# A nanobody interface on the ribonuclease VapC

The nanobody covered a largely helical surface of ribonuclease VapC from Gammaproteobacteria, where hydrophobic side chains lay among polar and charged ones. Nothing was measured at the bench: all structures and outcomes came from computational prediction.

Target sequence: MFYIDTSFIAPLFINEATSDKVAAALALIPPEQLALSLWTKTEFYSLTARRVRMRELEPHMAKQLLIAFEQLLKESCRLLVPGASDFHLAAQFIQDFESGLRAGDALHLAIMQNHACETLFTLDKGMAEAAKKLGLLVST

Starting nanobody: DVQLVESGGGLVQPGGSLRLSCAASESISRGLMMAWYRQGPGEQRELVAVIIMETVTDYADSVKGRFTISRDNAKNMVYLLMSNLRPEDTAVYYCNRYESSPWGQGTQVTVSS

A model of the two together, with the target as the first chain:
């Protein structure tokens, strides 16, 4: 399975310079092989709320965007549910003090590893570097 | 990158109908919010309709119940079906990603008795 983090999924819904690239990459992945997590959902909601606070997105349009995002989660991917073991593993990853790995990124990598996802799709260079050090495959 | 070209405008009588088309040069993510805007004479450009994931739509109050936005991902097309047209619908209509630039040439719709 291919694990997609928030940085890679967000441009599908929010127009950015990377939007066309990520759309093309994800179009090649069958829905049954595409994995997101409840942590991705939390971060996407947070990102959307921040854009509203920064007056970059009108509140009504933010509600419509979240409805569409929920439809993708329901219909177009496997939704991974984090458990206590994911949080424990994330804490272990952070104990590599030279990694610079932030808590949210560590949780993505832990969920990915504990749910046997073989490839990470991310636009976050720090997460990509940490994943490679863990022996995980990284695409993008 | 992706080019968007509007077409289907024209002169129509009040109460008439018109279907606008927006052709994309390549596939656009179904998650990206696609929109129709319009700009009347001496007016600011305004949002008319939005579509996400083929099923999530929203409309300006002035066009609710008269206009229908749709998209056909297999053909890389976005449509605006306009019914019961009024003189105040006279404008250049633009298709774009929501709150994105640059803008295309648009397509002129003129509603005149």
């Amino acid at each position: 399975m291919f694990y997609i983090d928030t940085s890679f999924i967000a441009p599908l819904f929010i127009n950015e310079a990377t939007s066309d690239k990520v759309a093309a990459a994800l179009a090649l992945i069958p829905p049954e092989q595409l994995a997101l997590s409840l942590w991705t959902k939390t971060e996407f909601y947070s990102l959307t709320a921040r854009r509203v606070r920064m007056r970059e997105l009108e509140p009504h349009m933010a509600k419509q965007l979240l409805i569409a995002f929920e439809q993708l989660l329901k219909e177009s991917c496997r939704l991974l549910v984090p458990g206590a073991s994911d949080f424990h593993l994330a804490a272990q990853f952070i104990q590599d003090f030279e990694s610079g790995l932030r808590a949210g990124d560590a949780l993505h990598l832990a969920i990915m590893q504990n749910h046997a996802c073989e490839t990470l799709f991310t636009l976050d260079k720090g997460m990509a570097e940490a994943a490679k050090k863990l022996g995980l495959l990284v695409s993008t | 990158d992706v080019q968007l070209v509007e077409s289907g405008g024209g002169l129509v009588q009040p109460g008439g109908s018109l279907r606008l088309s927006c052709a994309a040069s390549e596939s656009i993510s179904r998650g990206l919010m696609m929109a129709w805007y319009r700009q009347g004479p001496g007016e600011q450009r305004e949002l008319v309709a939005v579509i996400i994931m083929e099923t999530v739509t929203d409309y300006a109050d002035s066009v609710k119940g008269r206009f229908t936005i749709s998209r056909d991902n297999a053909k890389n097309m976005v449509y605006l079906l306009m019914s019961n047209l009024r003189p105040e619908d006279t404008a250049v209509y633009y298709c774009n990603r929501y709150e994105s630039s640059p803008w295309g040439q648009g397509t002129q719709v003129t509603v005149s008795s």

Residues were numbered sequentially along each chain, not by an antibody scheme, and belong to the binder unless marked as the target's. Each mutant was made from, and compared with, the working design, the best one up to that point.

## CDR1 and CDR2 on the helical face

The first mutant combined L32A and T55Y. In CDR1, L32 lay against target L12, F13, I14 and N15; in CDR2, T55 hydrogen-bonded to target Q71. The pair was predicted to boost binding and was kept. A32 retained only a backbone hydrogen bond with target L12, while Y55 rested on target A68 and Q71 and bonded to the former's backbone. The aromatic ring may have covered that helix better, although neither substitution was isolated.

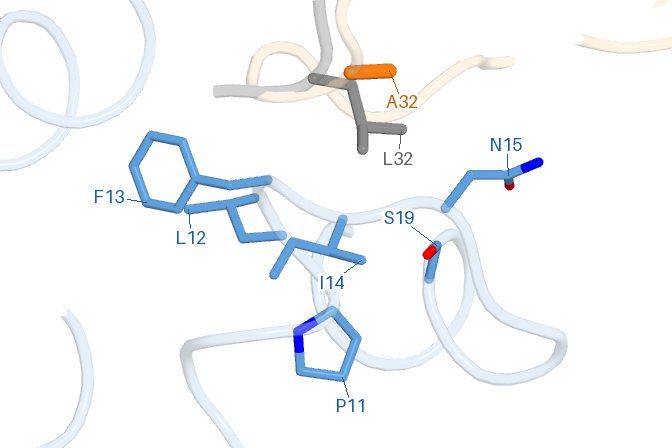
L32A beside target L12, F13, I14 and N15, with the old side chain gray, the new one orange and target residues blue. In every panel, a dashed line is a polar contact in that particular model; the text goes by what most predictions agree on, which may be fewer bonds.

G31R and D58S replaced a CDR1 glycine that grazed target L12 and F13, and a CDR2 aspartate that hydrogen-bonded to target H60 and contacted target M61 and Q64. Together they were expected to hurt greatly. The mutant could not be placed reliably; losing the bond to the histidine was one possible cause.

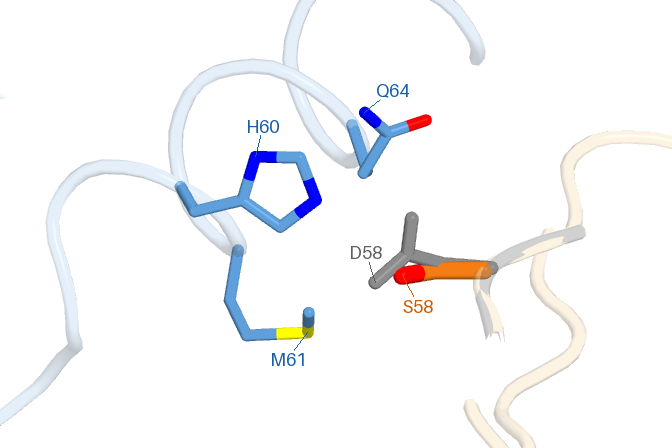
D58S near target H60, M61 and Q64, with the mutant laid onto the earlier design's pose.

A32G shortened the residue backbone-bonded to target L12, and S100G removed a CDR3 serine that brushed target N15. This mutant was predicted to be helpful and became the working design. G32 kept its bond, G100 had no lasting contact, and the backbones of I28 and M33 gained bonds to target D20 and N15, respectively, although S29 lost one to target L12. Glycine's flexibility perhaps let CDR1 settle more closely.

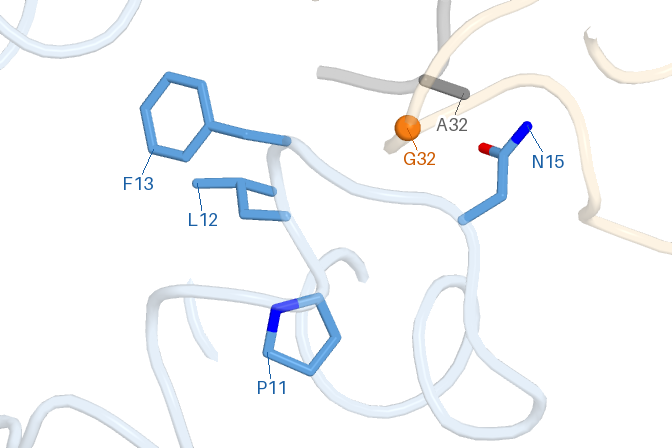
A32G beside target P11, L12, F13 and N15.

## CDR3 and the flanks of CDR1 and CDR2

T57D was paired with Y98F. T57 in CDR2 had skimmed target Q64, while Y98 in CDR3 leaned on target M61 and bonded through its backbone to target N15. Binding was predicted to diminish sharply, and no dependable complex emerged. Either the added charge or the missing hydroxyl could have been responsible.

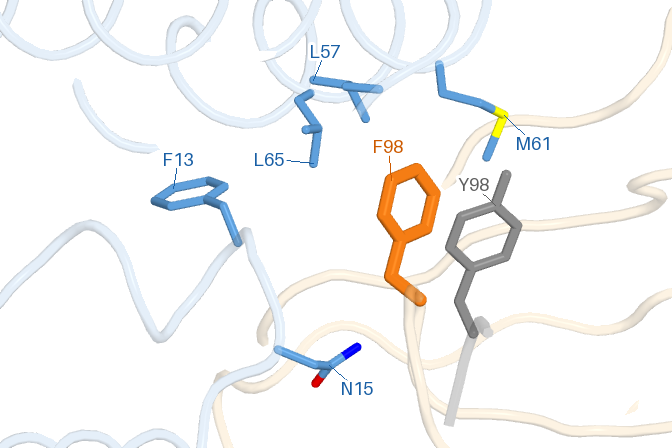
Y98F with target F13, N15, L57, M61 and L65.

R30M and S101L changed a CDR1 arginine lightly touching target A23 and A27, and a CDR3 serine with no stable partner. The combination was predicted to be very harmful. M30 grazed target D20, L101 stayed clear, and R97 met target N15, while I28 lost its bond to target D20. These small shifts did not explain so large an effect.

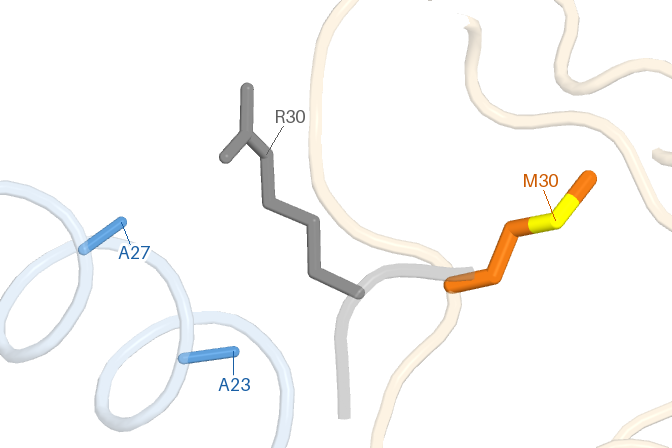
R30M near target A23 and A27.

S29E and D58R altered a CDR1 serine just reaching target D20 and the aspartate bonded to target H60. They were expected to hurt severely, and the binder's placement became uncertain. Glutamate may have repelled target D20, or arginine may have been a poor partner for the histidine.

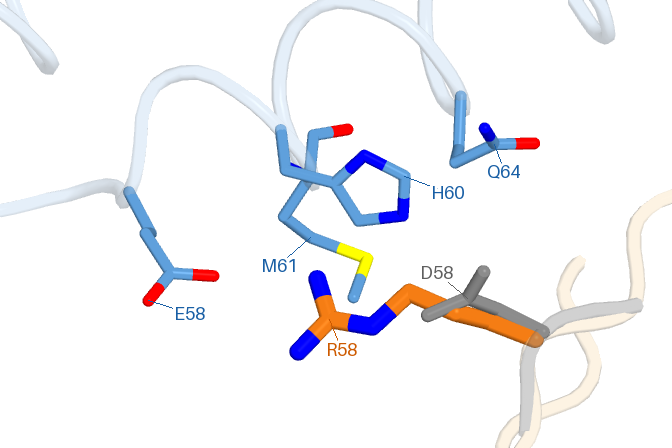
D58R near target E58, H60, M61 and Q64, with the mutant superimposed on the earlier design's pose.

R30M was then made alone, replacing the arginine beside target A23 and A27. It was predicted to be harmless but offered no gain, and was not retained. M30 brushed target D20 and A23. The I28 bond disappeared again, suggesting that it was dispensable.

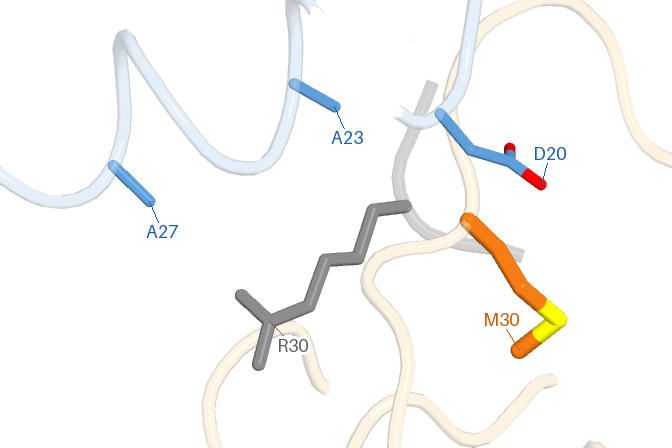
R30M beside target D20, A23 and A27.

The same R30M substitution was next joined by M34L, at a CDR1 position without persistent target contact. This pair was expected to help, and both were carried forward. L34 also stayed off the target, but S29 met target A23, the G31 backbone bonded to target D20, and Y55 reached target L72. The bonds from I28 to target D20 and Y55 to target A68 were lost. Because R30M alone was neutral, M34L probably contributed, perhaps by reshaping the loop together with M30.

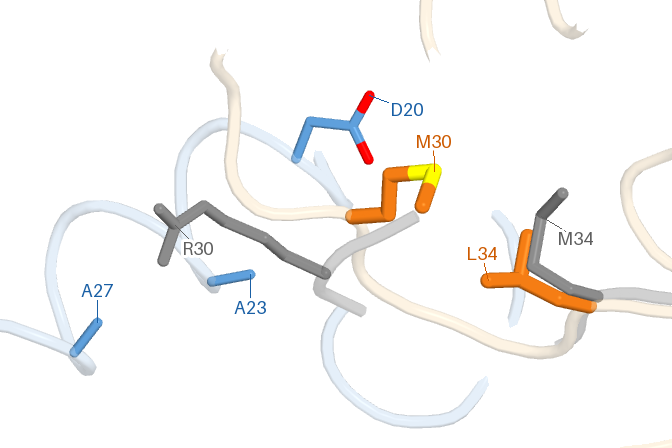
R30M and M34L with target D20, A23 and A27.

S29R and Y98E replaced the serine now against target A23 and A24, and the tyrosine engaging target N15 and M61. They were predicted to diminish binding greatly. R29 lay against target D20, and E98 only grazed target N15. Removing an aromatic ring from the hydrophobic target M61 was a plausible cost, though inseparable from that of S29R.

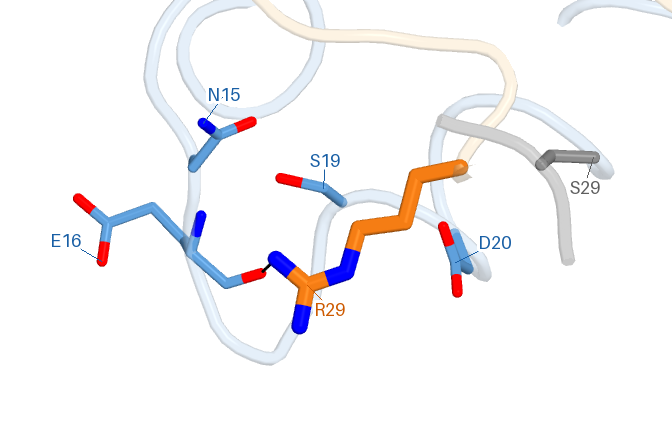
S29R near target N15, E16, S19 and D20, with the old binder laid onto the new pose.

E99Q neutralized a CDR3 residue that had no consistent partner. Predicted binding was essentially unchanged, so E99 stayed. Q99 merely skimmed target E56, suggesting that this charge mattered little.

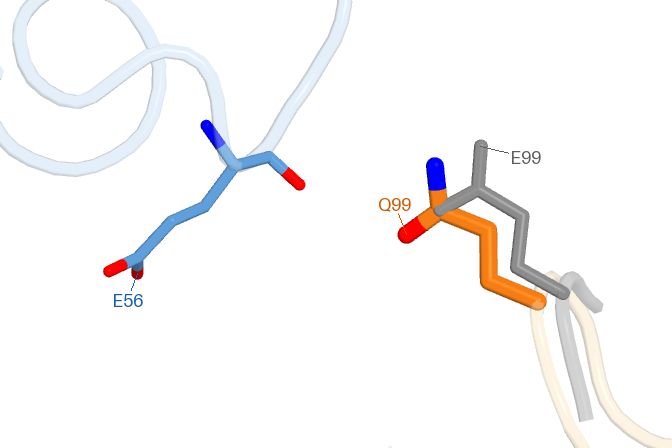
E99Q near target E56.

S101L, now alone, changed another CDR3 residue lying off the target. It was predicted to be neutral and was not adopted; L101 found no contact either. Thus both halves of the damaging R30M and S101L pair were tolerated singly, although in different working designs.

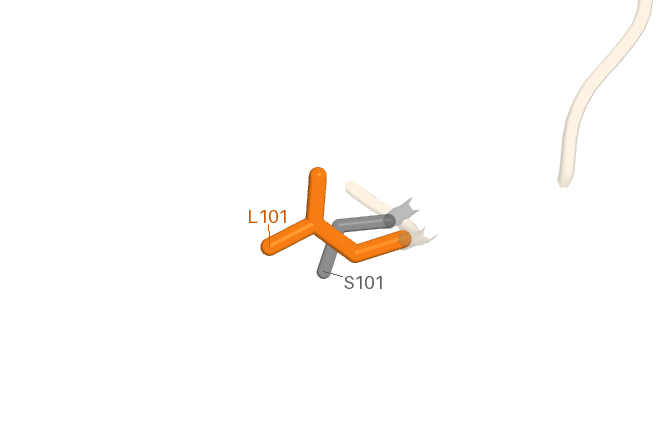
S101L, with no target residue close enough to be drawn.

## The CDR1 turn and the CDR2 contact strip

G32A and D58E each added one carbon, at the glycine backbone-bonded to target L12 and the aspartate contacting target H60 and Q64. The mutant was predicted to be strongly harmful. A32 kept the bond and pressed against target L12, but G31 lost its bond to target D20, and E58 only brushed target Q64. Crowding of the turn, an acid too long to engage target H60, or both may have been at fault.

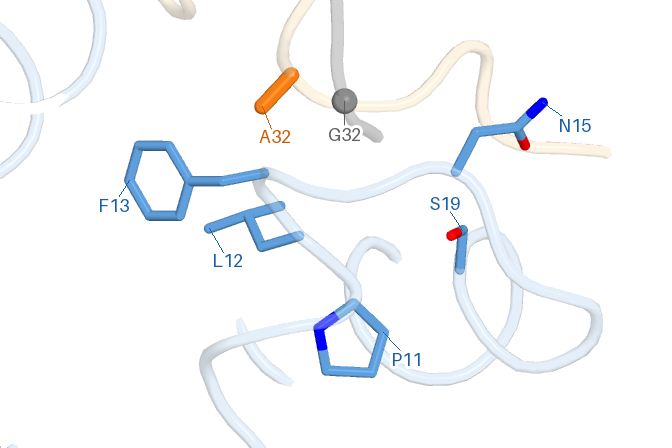
G32A beside target P11, L12, F13, N15 and S19.

G31S and G32D gave side chains to glycines whose backbones bonded to target D20 and L12, respectively. These substitutions were expected to hurt badly, and no trustworthy arrangement was found. Aspartate would probably fit poorly beside the hydrophobic target L12 and F13.

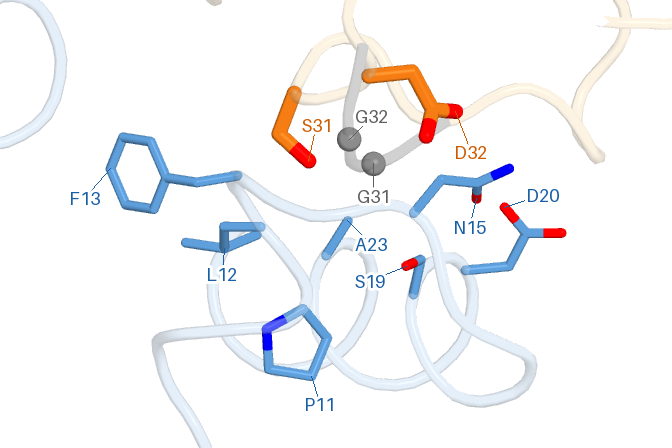
G31S and G32D near target L12, F13, N15 and D20.

G31M changed only the glycine bonded to target D20. It was predicted to boost binding and entered the working design. M31 lightly touched target L12 and A23, while framework V2 gained packing and a backbone bond with target D20. However, D1 approached that like charge, S29 left target A23, and M33 lost contact with target N15 and L65. The benefit may have reflected repositioning, but these mixed changes did not clearly explain it.

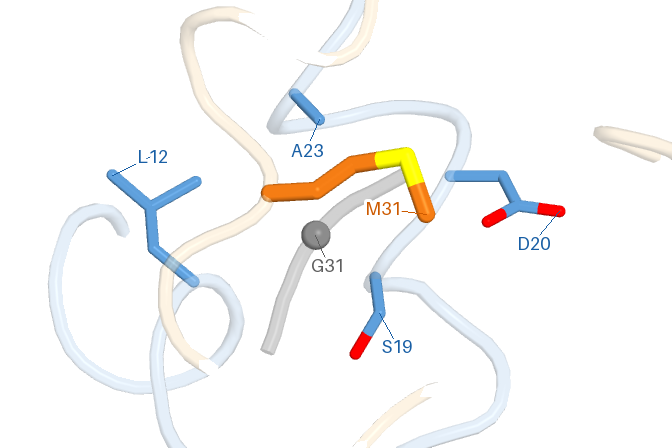
G31M near target L12, S19, D20 and A23.

Y55R replaced the tyrosine that covered target A68, Q71 and L72 and hydrogen-bonded to target S76. It was predicted to be harmful, so Y55 remained. R55 formed a salt bridge with target E75 and the T57 backbone bonded to target Q64, but D58 lost its packing against target H60 and its bond to target Q64. The ion pair apparently could not replace the ring's coverage.

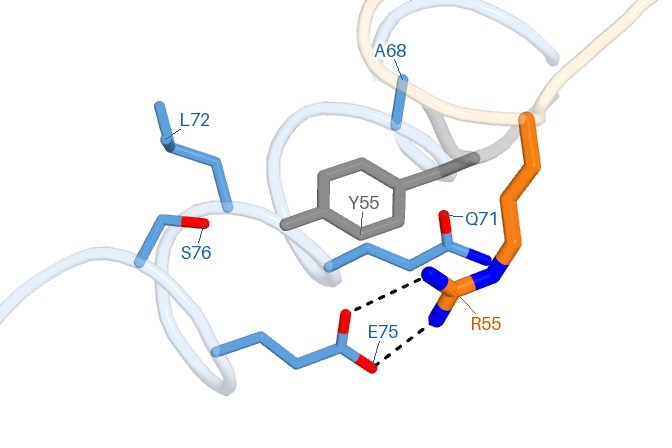
Y55R with target A68, Q71, L72, E75 and S76.

## The interface as a whole

The best design carried R30M, G31M, L32G, M34L, T55Y and S100G. It was predicted to bind far better than the starting nanobody, with a confidently modelled interface.

Final nanobody: DVQLVESGGGLVQPGGSLRLSCAASESISMMGMLAWYRQGPGEQRELVAVIIMEYVTDYADSVKGRFTISRDNAKNMVYLLMSNLRPEDTAVYYCNRYEGSPWGQGTQVTVSS

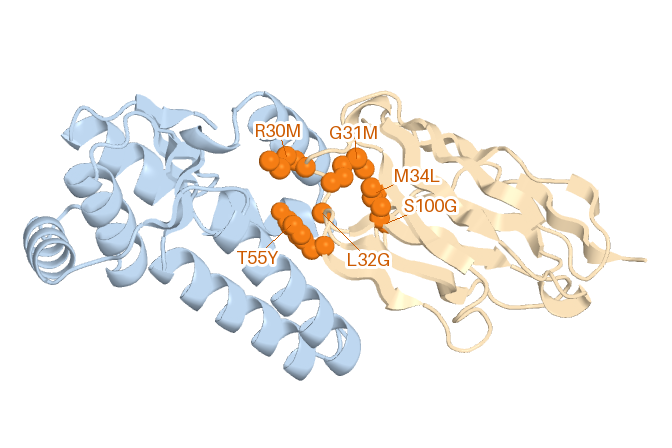
The final complex, with the target pale blue, the binder pale orange and side chains differing from the start shown as orange spheres.

The predictions favored a hydrophobic center, with M33, V50, I52, M53, V56 and Y98 covering target F13, M61 and the helix through target A68. M30 lay against target L12, A23, L26 and A27. Polar anchors flanked this center: D58 bonded to target H60 and Q64, and R97 formed a salt bridge with target D20.

The preferred residues were tyrosine at binder position 55, methionine at 31, glycine at 32 for the backbone bond to target L12, and probably leucine at 34. Arginine at 55 was disfavored despite its salt bridge. The predictions also argued against replacing D58 or Y98, charging position 29 or enlarging G32, although those warnings rested entirely on paired substitutions.